# Reshaping a minibinder against an MmcQ/YjbR family protein

We start with a helical minibinder of 82 residues, which lays its first helix across an MmcQ/YjbR family DNA-binding protein, with helix 4 alongside.

Here is the starting design: SERIRRLRLEAVDMVYIKFVEAGVERPDELMPLIKDIYDLDVEEVERGLRERGVPEGLVREVIESLRDFREELEKLLREEAQ

And here is the target: MLPGTIAGAHMGNPDFRVGGRIYATLWVEEERIVLRLVPEQQALLIEAEPDLFAPVPGAWGRRGWTNLDLPEADEETLRGALLAAWQATAPPNLVAAQEPA

Structure prediction before any mutation:
């Protein structure tokens, strides 16, 4: 889906990696995705859609890790959140290569 | 409850991610040592990780993470008891 993304899995949950780092974990049965976001983007998304986004507890949440509830998320919201997580995680030169001139 | 189930899964997921970021070669082999936060025994987890050669810095980070989730679990249990 996003450039350089490698699909993996752990403990039965699909995950998505770029540059050797996990930026999203899909919890299929729980209908939820966990996303690595920049803390500022996390705050904006939680403010805008508090029924969909919530921080992971503790230091992880303060670093930007965020739960997204999938049943009520539309495609645009999910796509935008996944892009944000990818941008927060991918090597800077890969991010720059995907921006239009 | 759903909130408690979610929290227990989050705790395990975040530890796995920590291992991947630290470059642990086979994180799945360490995950059985990570006890459910419902019955967390910090000394047992620390001992198991050290026996597998996990660096002390990473051990401390894992324990800190598990303690954070345990604290949140205790809040949820109090809420359900009311």
């Amino acid at each position: 889906m996003l450039p350089g993304t490698i699909a993996g899995a752990h403990m039965g949950n699909p995950d998505f990696r770029v540059g050797g780092r996990i930026y999203a974990t899909l919890w299929v049965e729980e209908e939820r995705i966990v996303l690595r976001l920049v803390p500022e983007q996390q705050a904006l998304l939680i403010e805008a859609e508090p029924d969909l986004f919530a921080p992971v507890p503790g230091a992880w949440g303060r670093r930007g890790w965020t739960n997204l509830d999938l049943p009520e998320a539309d495609e645009e919201t999910l796509r935008g959140a996944l892009l944000a997580a990818w941008q927060a995680t991918a090597p800077p030169n890969l991010v720059a290569a995907q921006e239009p001139a | 409850s759903e909130r408690i189930r979610r929290l227990r899964l989050e705790a395990v997921d975040m530890v796995y991610i920590k291992f991947v970021e630290a470059g642990v070669e086979r994180p799945d082999e360490l995950m059985p040592l990570i006890k459910d936060i419902y019955d967390l025994d910090v000394e047992e987890v620390e001992r198991g990780l050290r026996e597998r050669g996990v660096p002390e810095g990473l051990v401390r980070e894992v324990i800190e993470s598990l303690r954070d989730f345990r604290e949140e679990l205790e809040k949820l249990l109090r809420e359900e008891a009311q």

Helix 1 runs from target W27 and E30, past H10 and M11, to I22, W60 and W65. Helix 4 meets the target around P57 and W60. The structures we will discuss are computed, and every outcome is a prediction drawn from a modeled interface, with nothing measured. We compare each variant with the incumbent, the best design so far.

## 1. S65A

With S65A, predicted binding is unchanged. This helix 4 serine hydrogen-bonds to target W60, and alanine rests against the same ring, so the bond seems dispensable. We keep the starting design.

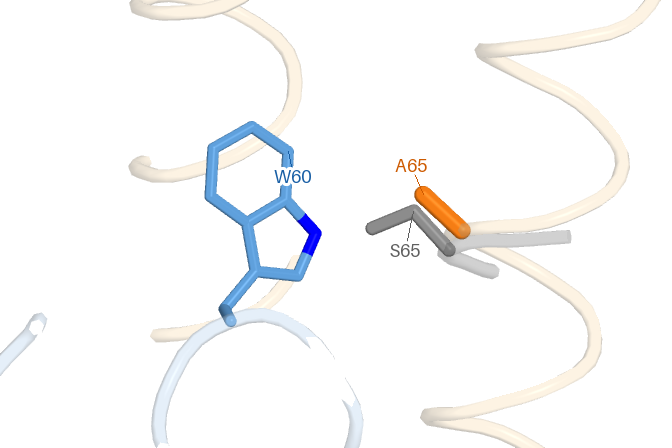
S65A beside target W60, with the old side chain gray, the new one orange and the target blue. Only one of the repeated predictions is pictured each time, with dashes for its possible hydrogen bonds; the text goes by what most predictions agree on, which may be fewer bonds.

## 2. R6K, M31G and E72K

Together, R6K, M31G and E72K sharply reduce predicted binding. In the incumbent, binder R6 forms a salt bridge with target D69, while binder M31 and E72 touch target M11 and P57, respectively. The variant cannot be placed reliably, and we cannot tell which substitution is responsible.

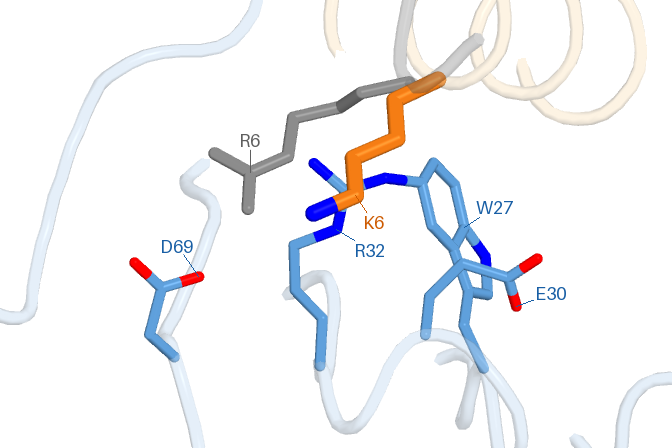
R6K, overlaid on the earlier design's pose, near target W27, E30, R32 and D69.

## 3. L7Y

L7Y makes no difference to predicted binding. Tyrosine, like leucine, reaches from helix 1 to target P57, and either side chain can offer a proline ring a nonpolar face. Leucine stays.

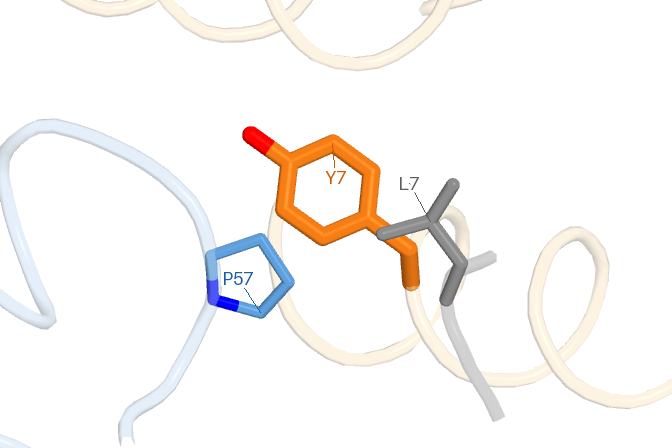
L7Y next to target P57.

## 4. E21T

Predicted binding is reduced by E21T. The helix 1 glutamate pairs with target R36, whereas the threonine variant has no dependable placement. Perhaps this short, branched side chain gives up a polar contact without supplying another.

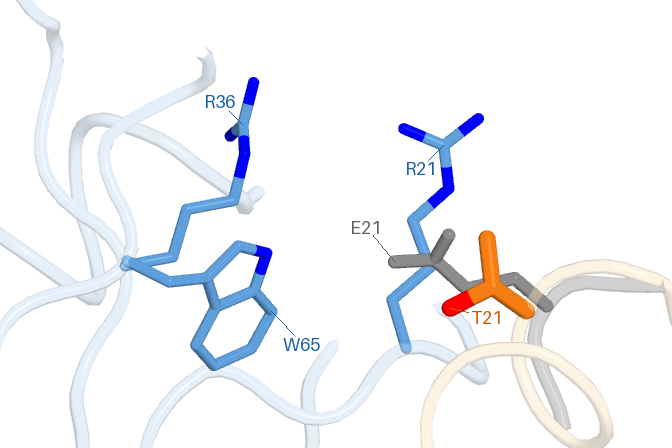
E21T with target R21, R36 and W65.

## 5. L9G

L9G leaves predicted binding where it was. Leucine on helix 1 lies against target W27 and E30, while glycine only grazes target W27 and R32. The leucine's bulk apparently adds little, but the incumbent stands.

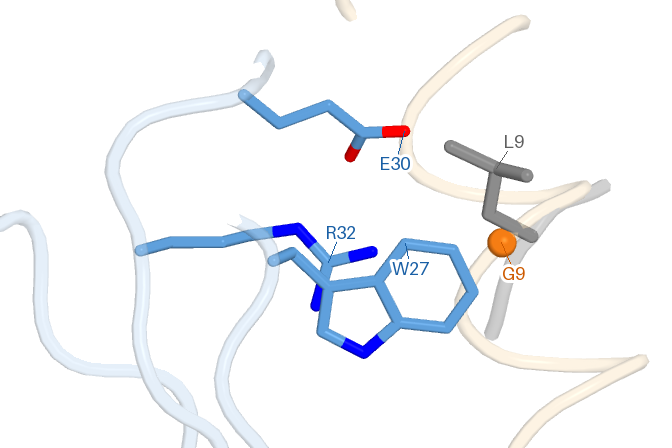
L9G near target W27, E30 and R32.

## 6. V12F

Next comes V12F, and predicted binding is unchanged. Both side chains meet M11 in a target loop, and the larger ring finds no new partner. Valine seems sufficient, and we keep it.

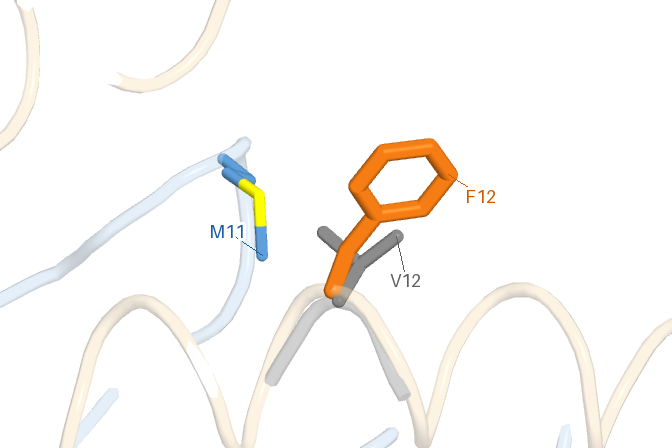
V12F beside target M11.

## 7. D68H

Predicted binding holds steady with D68H. The helix 4 aspartate skims target G58 and A59; histidine settles against target G58 and hydrogen-bonds to the backbone of target P57. Binder F69 loses that proline, possibly offsetting the gain. Aspartate stays.

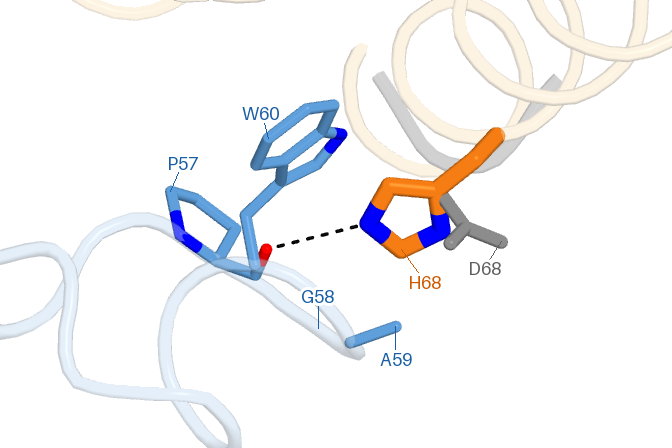
D68H with target P57, G58, A59 and W60.

## 8. M14Q, K18D and S65A

Combining M14Q, K18D and S65A improves predicted binding. Binder Q14 keeps methionine's contacts with target W60 and W65 but lets go of V56. Binder K18 sits against target W60, close to the positive R63; aspartate removes that like-charge pairing and hydrogen-bonds to the tryptophan. Binder A65 trades serine's bond for packing on that ring, joined by binder A11 and V15.

Less repulsion and a snugger fit are plausible reasons, though no single substitution can take the credit. All three enter the new incumbent.

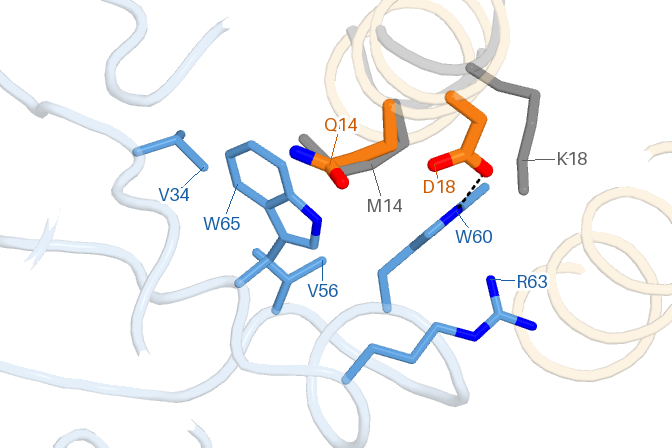
M14Q and K18D among target V34, V56, W60, R63 and W65.

## 9. D13N

D13N has no appreciable effect on predicted binding. Asparagine preserves the hydrogen bond to target H10 and the packing against target M11 and W27, suggesting that the charge is unnecessary. We retain aspartate.

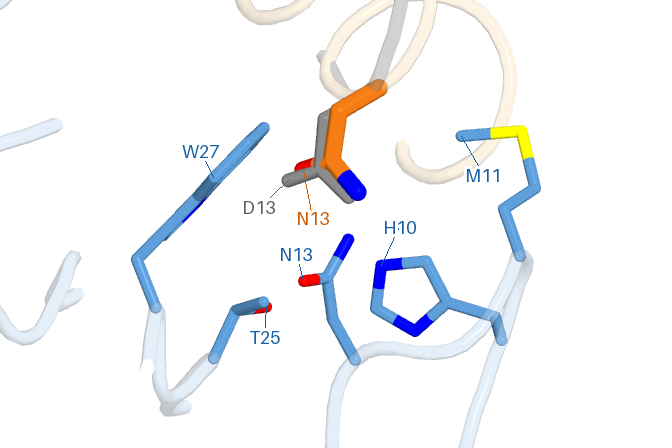
D13N near target H10, M11 and W27.

## 10. L9N

Predicted binding is improved by L9N. Asparagine still touches target W27 and adds a hydrogen bond to target E30, so an amide may suit this partly charged patch better than leucine. Binder R6 and E10 also regain their links to target D69 and N67, respectively. This variant becomes the incumbent.

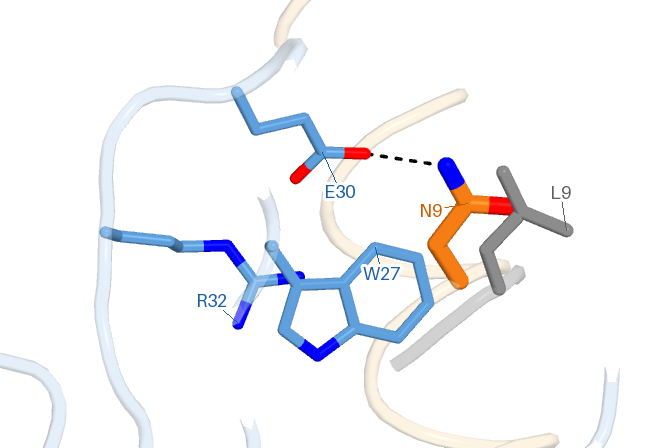
L9N with target W27, E30 and R32.

## 11. V12M, E21K and D68Q

With V12M, E21K and D68Q, predicted binding is greatly reduced. Binder V12 touches target M11, binder E21 pairs with target R21 and R36, and binder D68 pairs with target R62. No trustworthy arrangement emerges for the variant. Removing two acids and adding a lysine among arginines is a plausible cause.

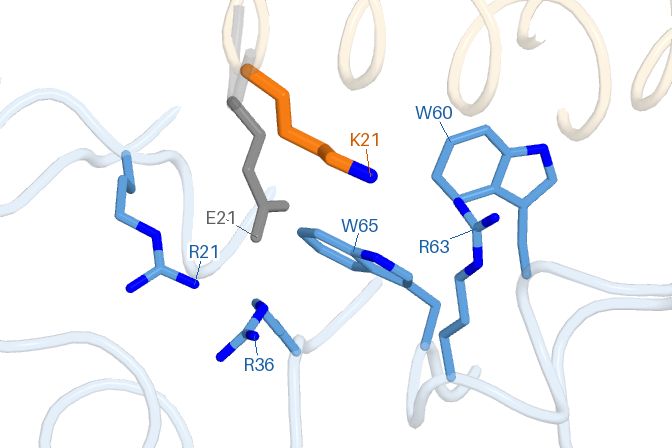
E21K near target R21, R36 and W65.

## 12. D13P, V15A and A65S

D13P, V15A and A65S together reduce predicted binding severely. Binder P13 keeps a bond to target H10, now involving backbone, binder A15 nearly loses target W60, and binder S65 adds a bond to target R63. Proline lacks the amide hydrogen a helix needs and may strain helix 1, but its effect is not isolated.

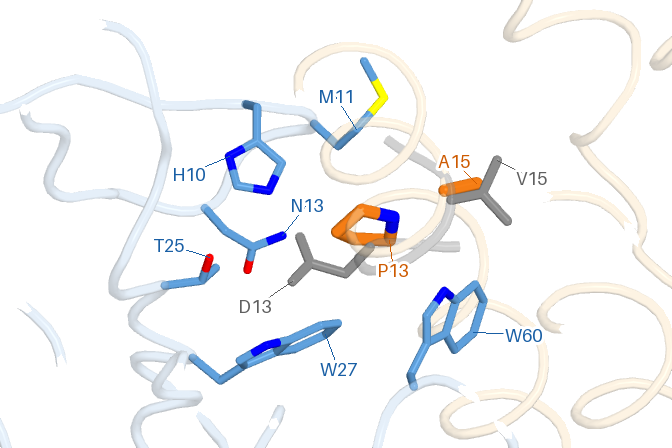
D13P and V15A with target H10, W27 and W60.

## 13. I17V, E61I and A65K

Predicted binding falls steeply with I17V, E61I and A65K. Valine retains isoleucine's partners, target I22 and W65. On helix 4, however, position 61 loses its hold on target R63, and the new lysine brings positive charge near that arginine. Binder E64 also loses its salt bridge to target R62, so poorer charge matching may contribute.

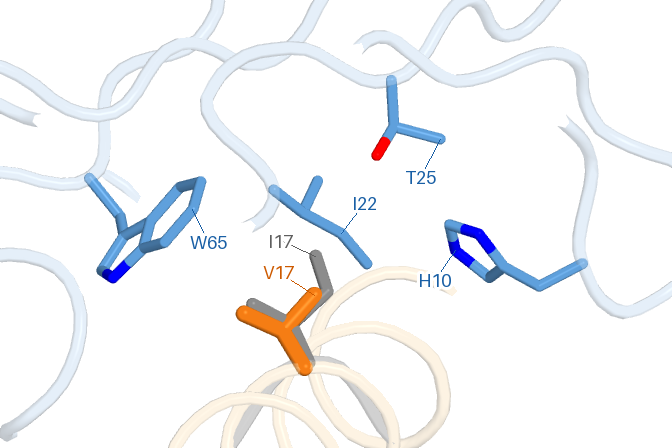
I17V among target H10, I22, T25 and W65.

## 14. A11I, D13P and E61K

Now take A11I, D13P and E61K: predicted binding is much reduced. Position 11 still touches target W60, but proline loses the bond to target H10, and lysine replaces a bond involving target R63 with a like-charge encounter. Helix strain and repulsion are both suspects.

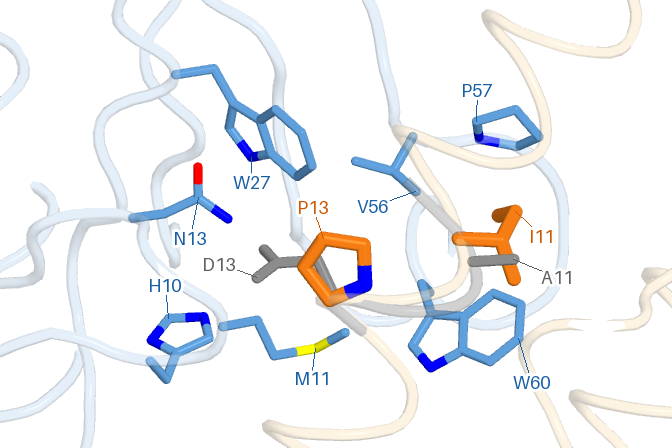
D13P and A11I near target H10, W27 and W60.

## 15. V15I, D18W and A65V

The set V15I, D18W and A65V strongly reduces predicted binding. All three enlarge side chains around target W60. Valine keeps touching it, isoleucine loses steady contact, and the new tryptophan replaces aspartate's hydrogen bond with packing against target W60 and R63. Binder A11 loses the ring too, which suggests crowding.

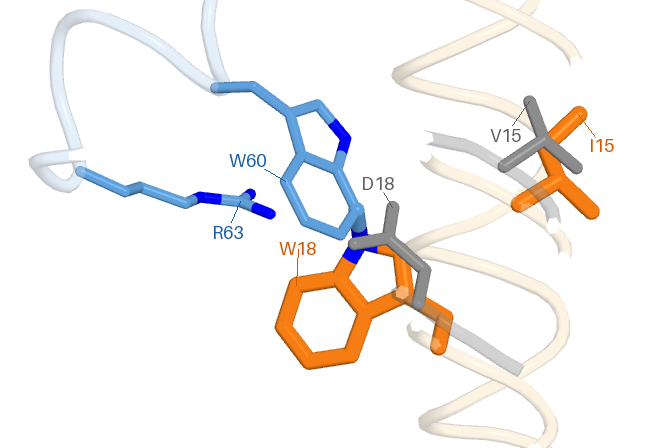
D18W and V15I beside target W60 and R63.

## 16. F69D

F69D reduces predicted binding. The helix 4 phenylalanine only brushes target W60, while aspartate sits against it, so the local contact does not explain the result. Binder N9 and E10 lose their bonds to target E30 and N67, hinting at a wider shift.

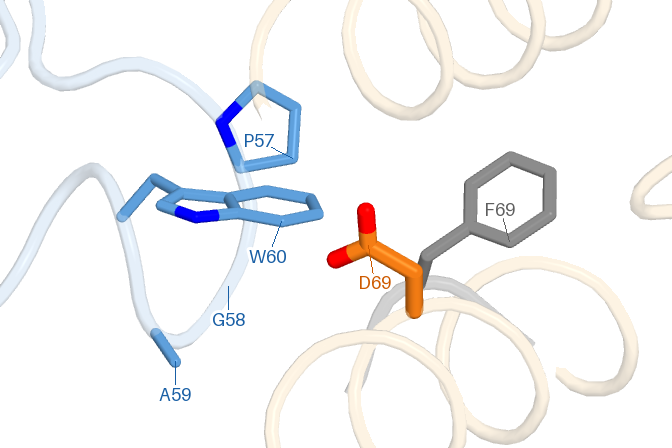
F69D with target P57, G58, A59 and W60.

## 17. A11F, V15Y and Y16S

For A11F, V15Y and Y16S, predicted binding is heavily reduced. In the incumbent, binder A11 and V15 touch target W60, and binder Y16 covers target H10 and M11. The variant's placement is uncertain, so crowding the first patch and uncovering the second remain conjectures.

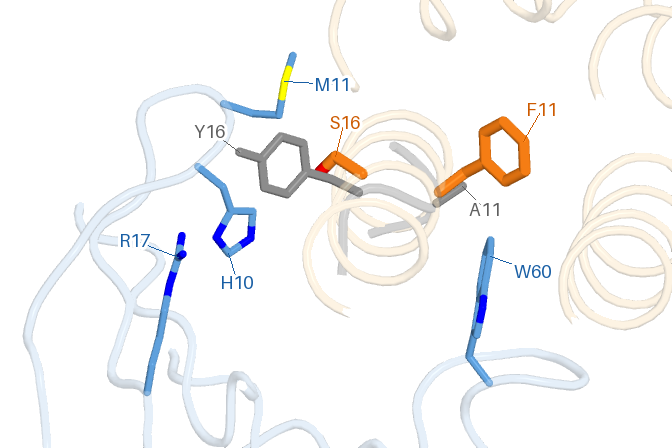
Y16S and A11F near target H10, M11, R17 and W60.

## 18. E21N

With E21N, predicted binding is improved. Asparagine gives up the salt bridges to target R21 and R36, stays against R21, and hydrogen-bonds to the backbone of target I22. Its amide can donate a bond that glutamate cannot, and threonine, tried in an earlier background, may lack the reach. We carry E21N forward.

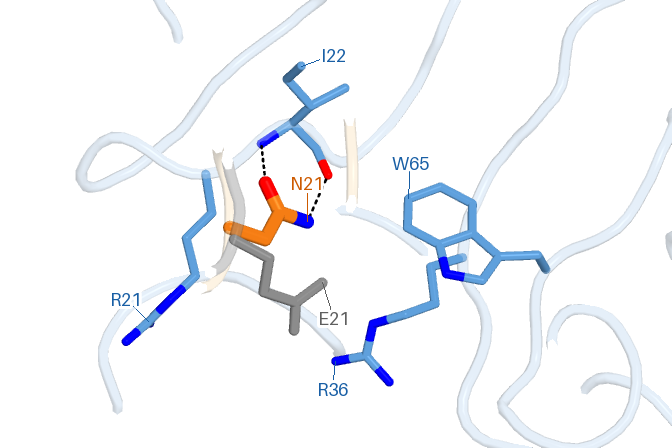
E21N among target R21, I22, R36 and W65.

## 19. I17L

I17L leaves predicted binding unchanged. Leucine keeps target I22 and W65 but loses target H10, while binder Q14 picks up target V56. This hydrophobic patch seems to accept either shape, and isoleucine stays.

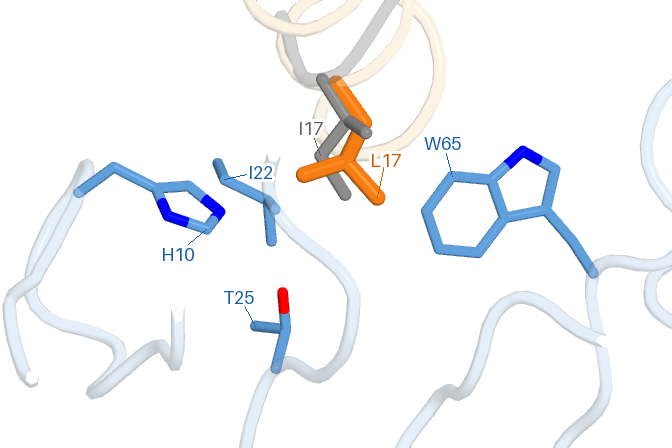
I17L with target H10, I22, T25 and W65.

## What this target wants

The best design is variant 18, which carries L9N, M14Q, K18D, E21N and S65A. Its predicted binding is greatly improved over the start, and its interface is modeled with confidence.

Here is its sequence: SERIRRLRNEAVDQVYIDFVNAGVERPDELMPLIKDIYDLDVEEVERGLRERGVPEGLVREVIEALRDFREELEKLLREEAQ

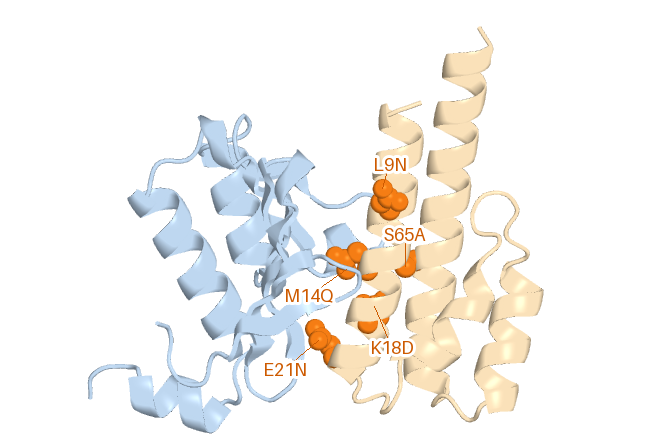
The final complex, with the target pale blue, the binder pale orange and side chains that differ from the start as orange spheres.

So what should we take away? The predictions favor modest side chains around target W60: small nonpolar ones at binder positions 11, 15 and 65, with glutamine at 14 and a hydrogen-bonding aspartate at 18. They also favor keeping hydrophobic cover, with binder V12 and Y16 on target M11, and isoleucine or leucine at binder position 17 against target I22 and W65.

Along helix 1, they favor well-placed polar groups. Aspartate or asparagine at 13 serves target H10, and asparagines at 9 and 21 each improve predicted binding as single substitutions. The bond from binder N9 to target E30 is absent in the final model, so that explanation remains tentative. On helix 4, the favored design presents the acids E61, E64 and D68 to the target stretch bearing R62 and R63.

The predictions argue against threonine at binder position 21 and aspartate at 69. They also disfavor lysines facing the target's arginines, proline within helix 1, and added bulk around target W60, although those warnings rest on combined substitutions.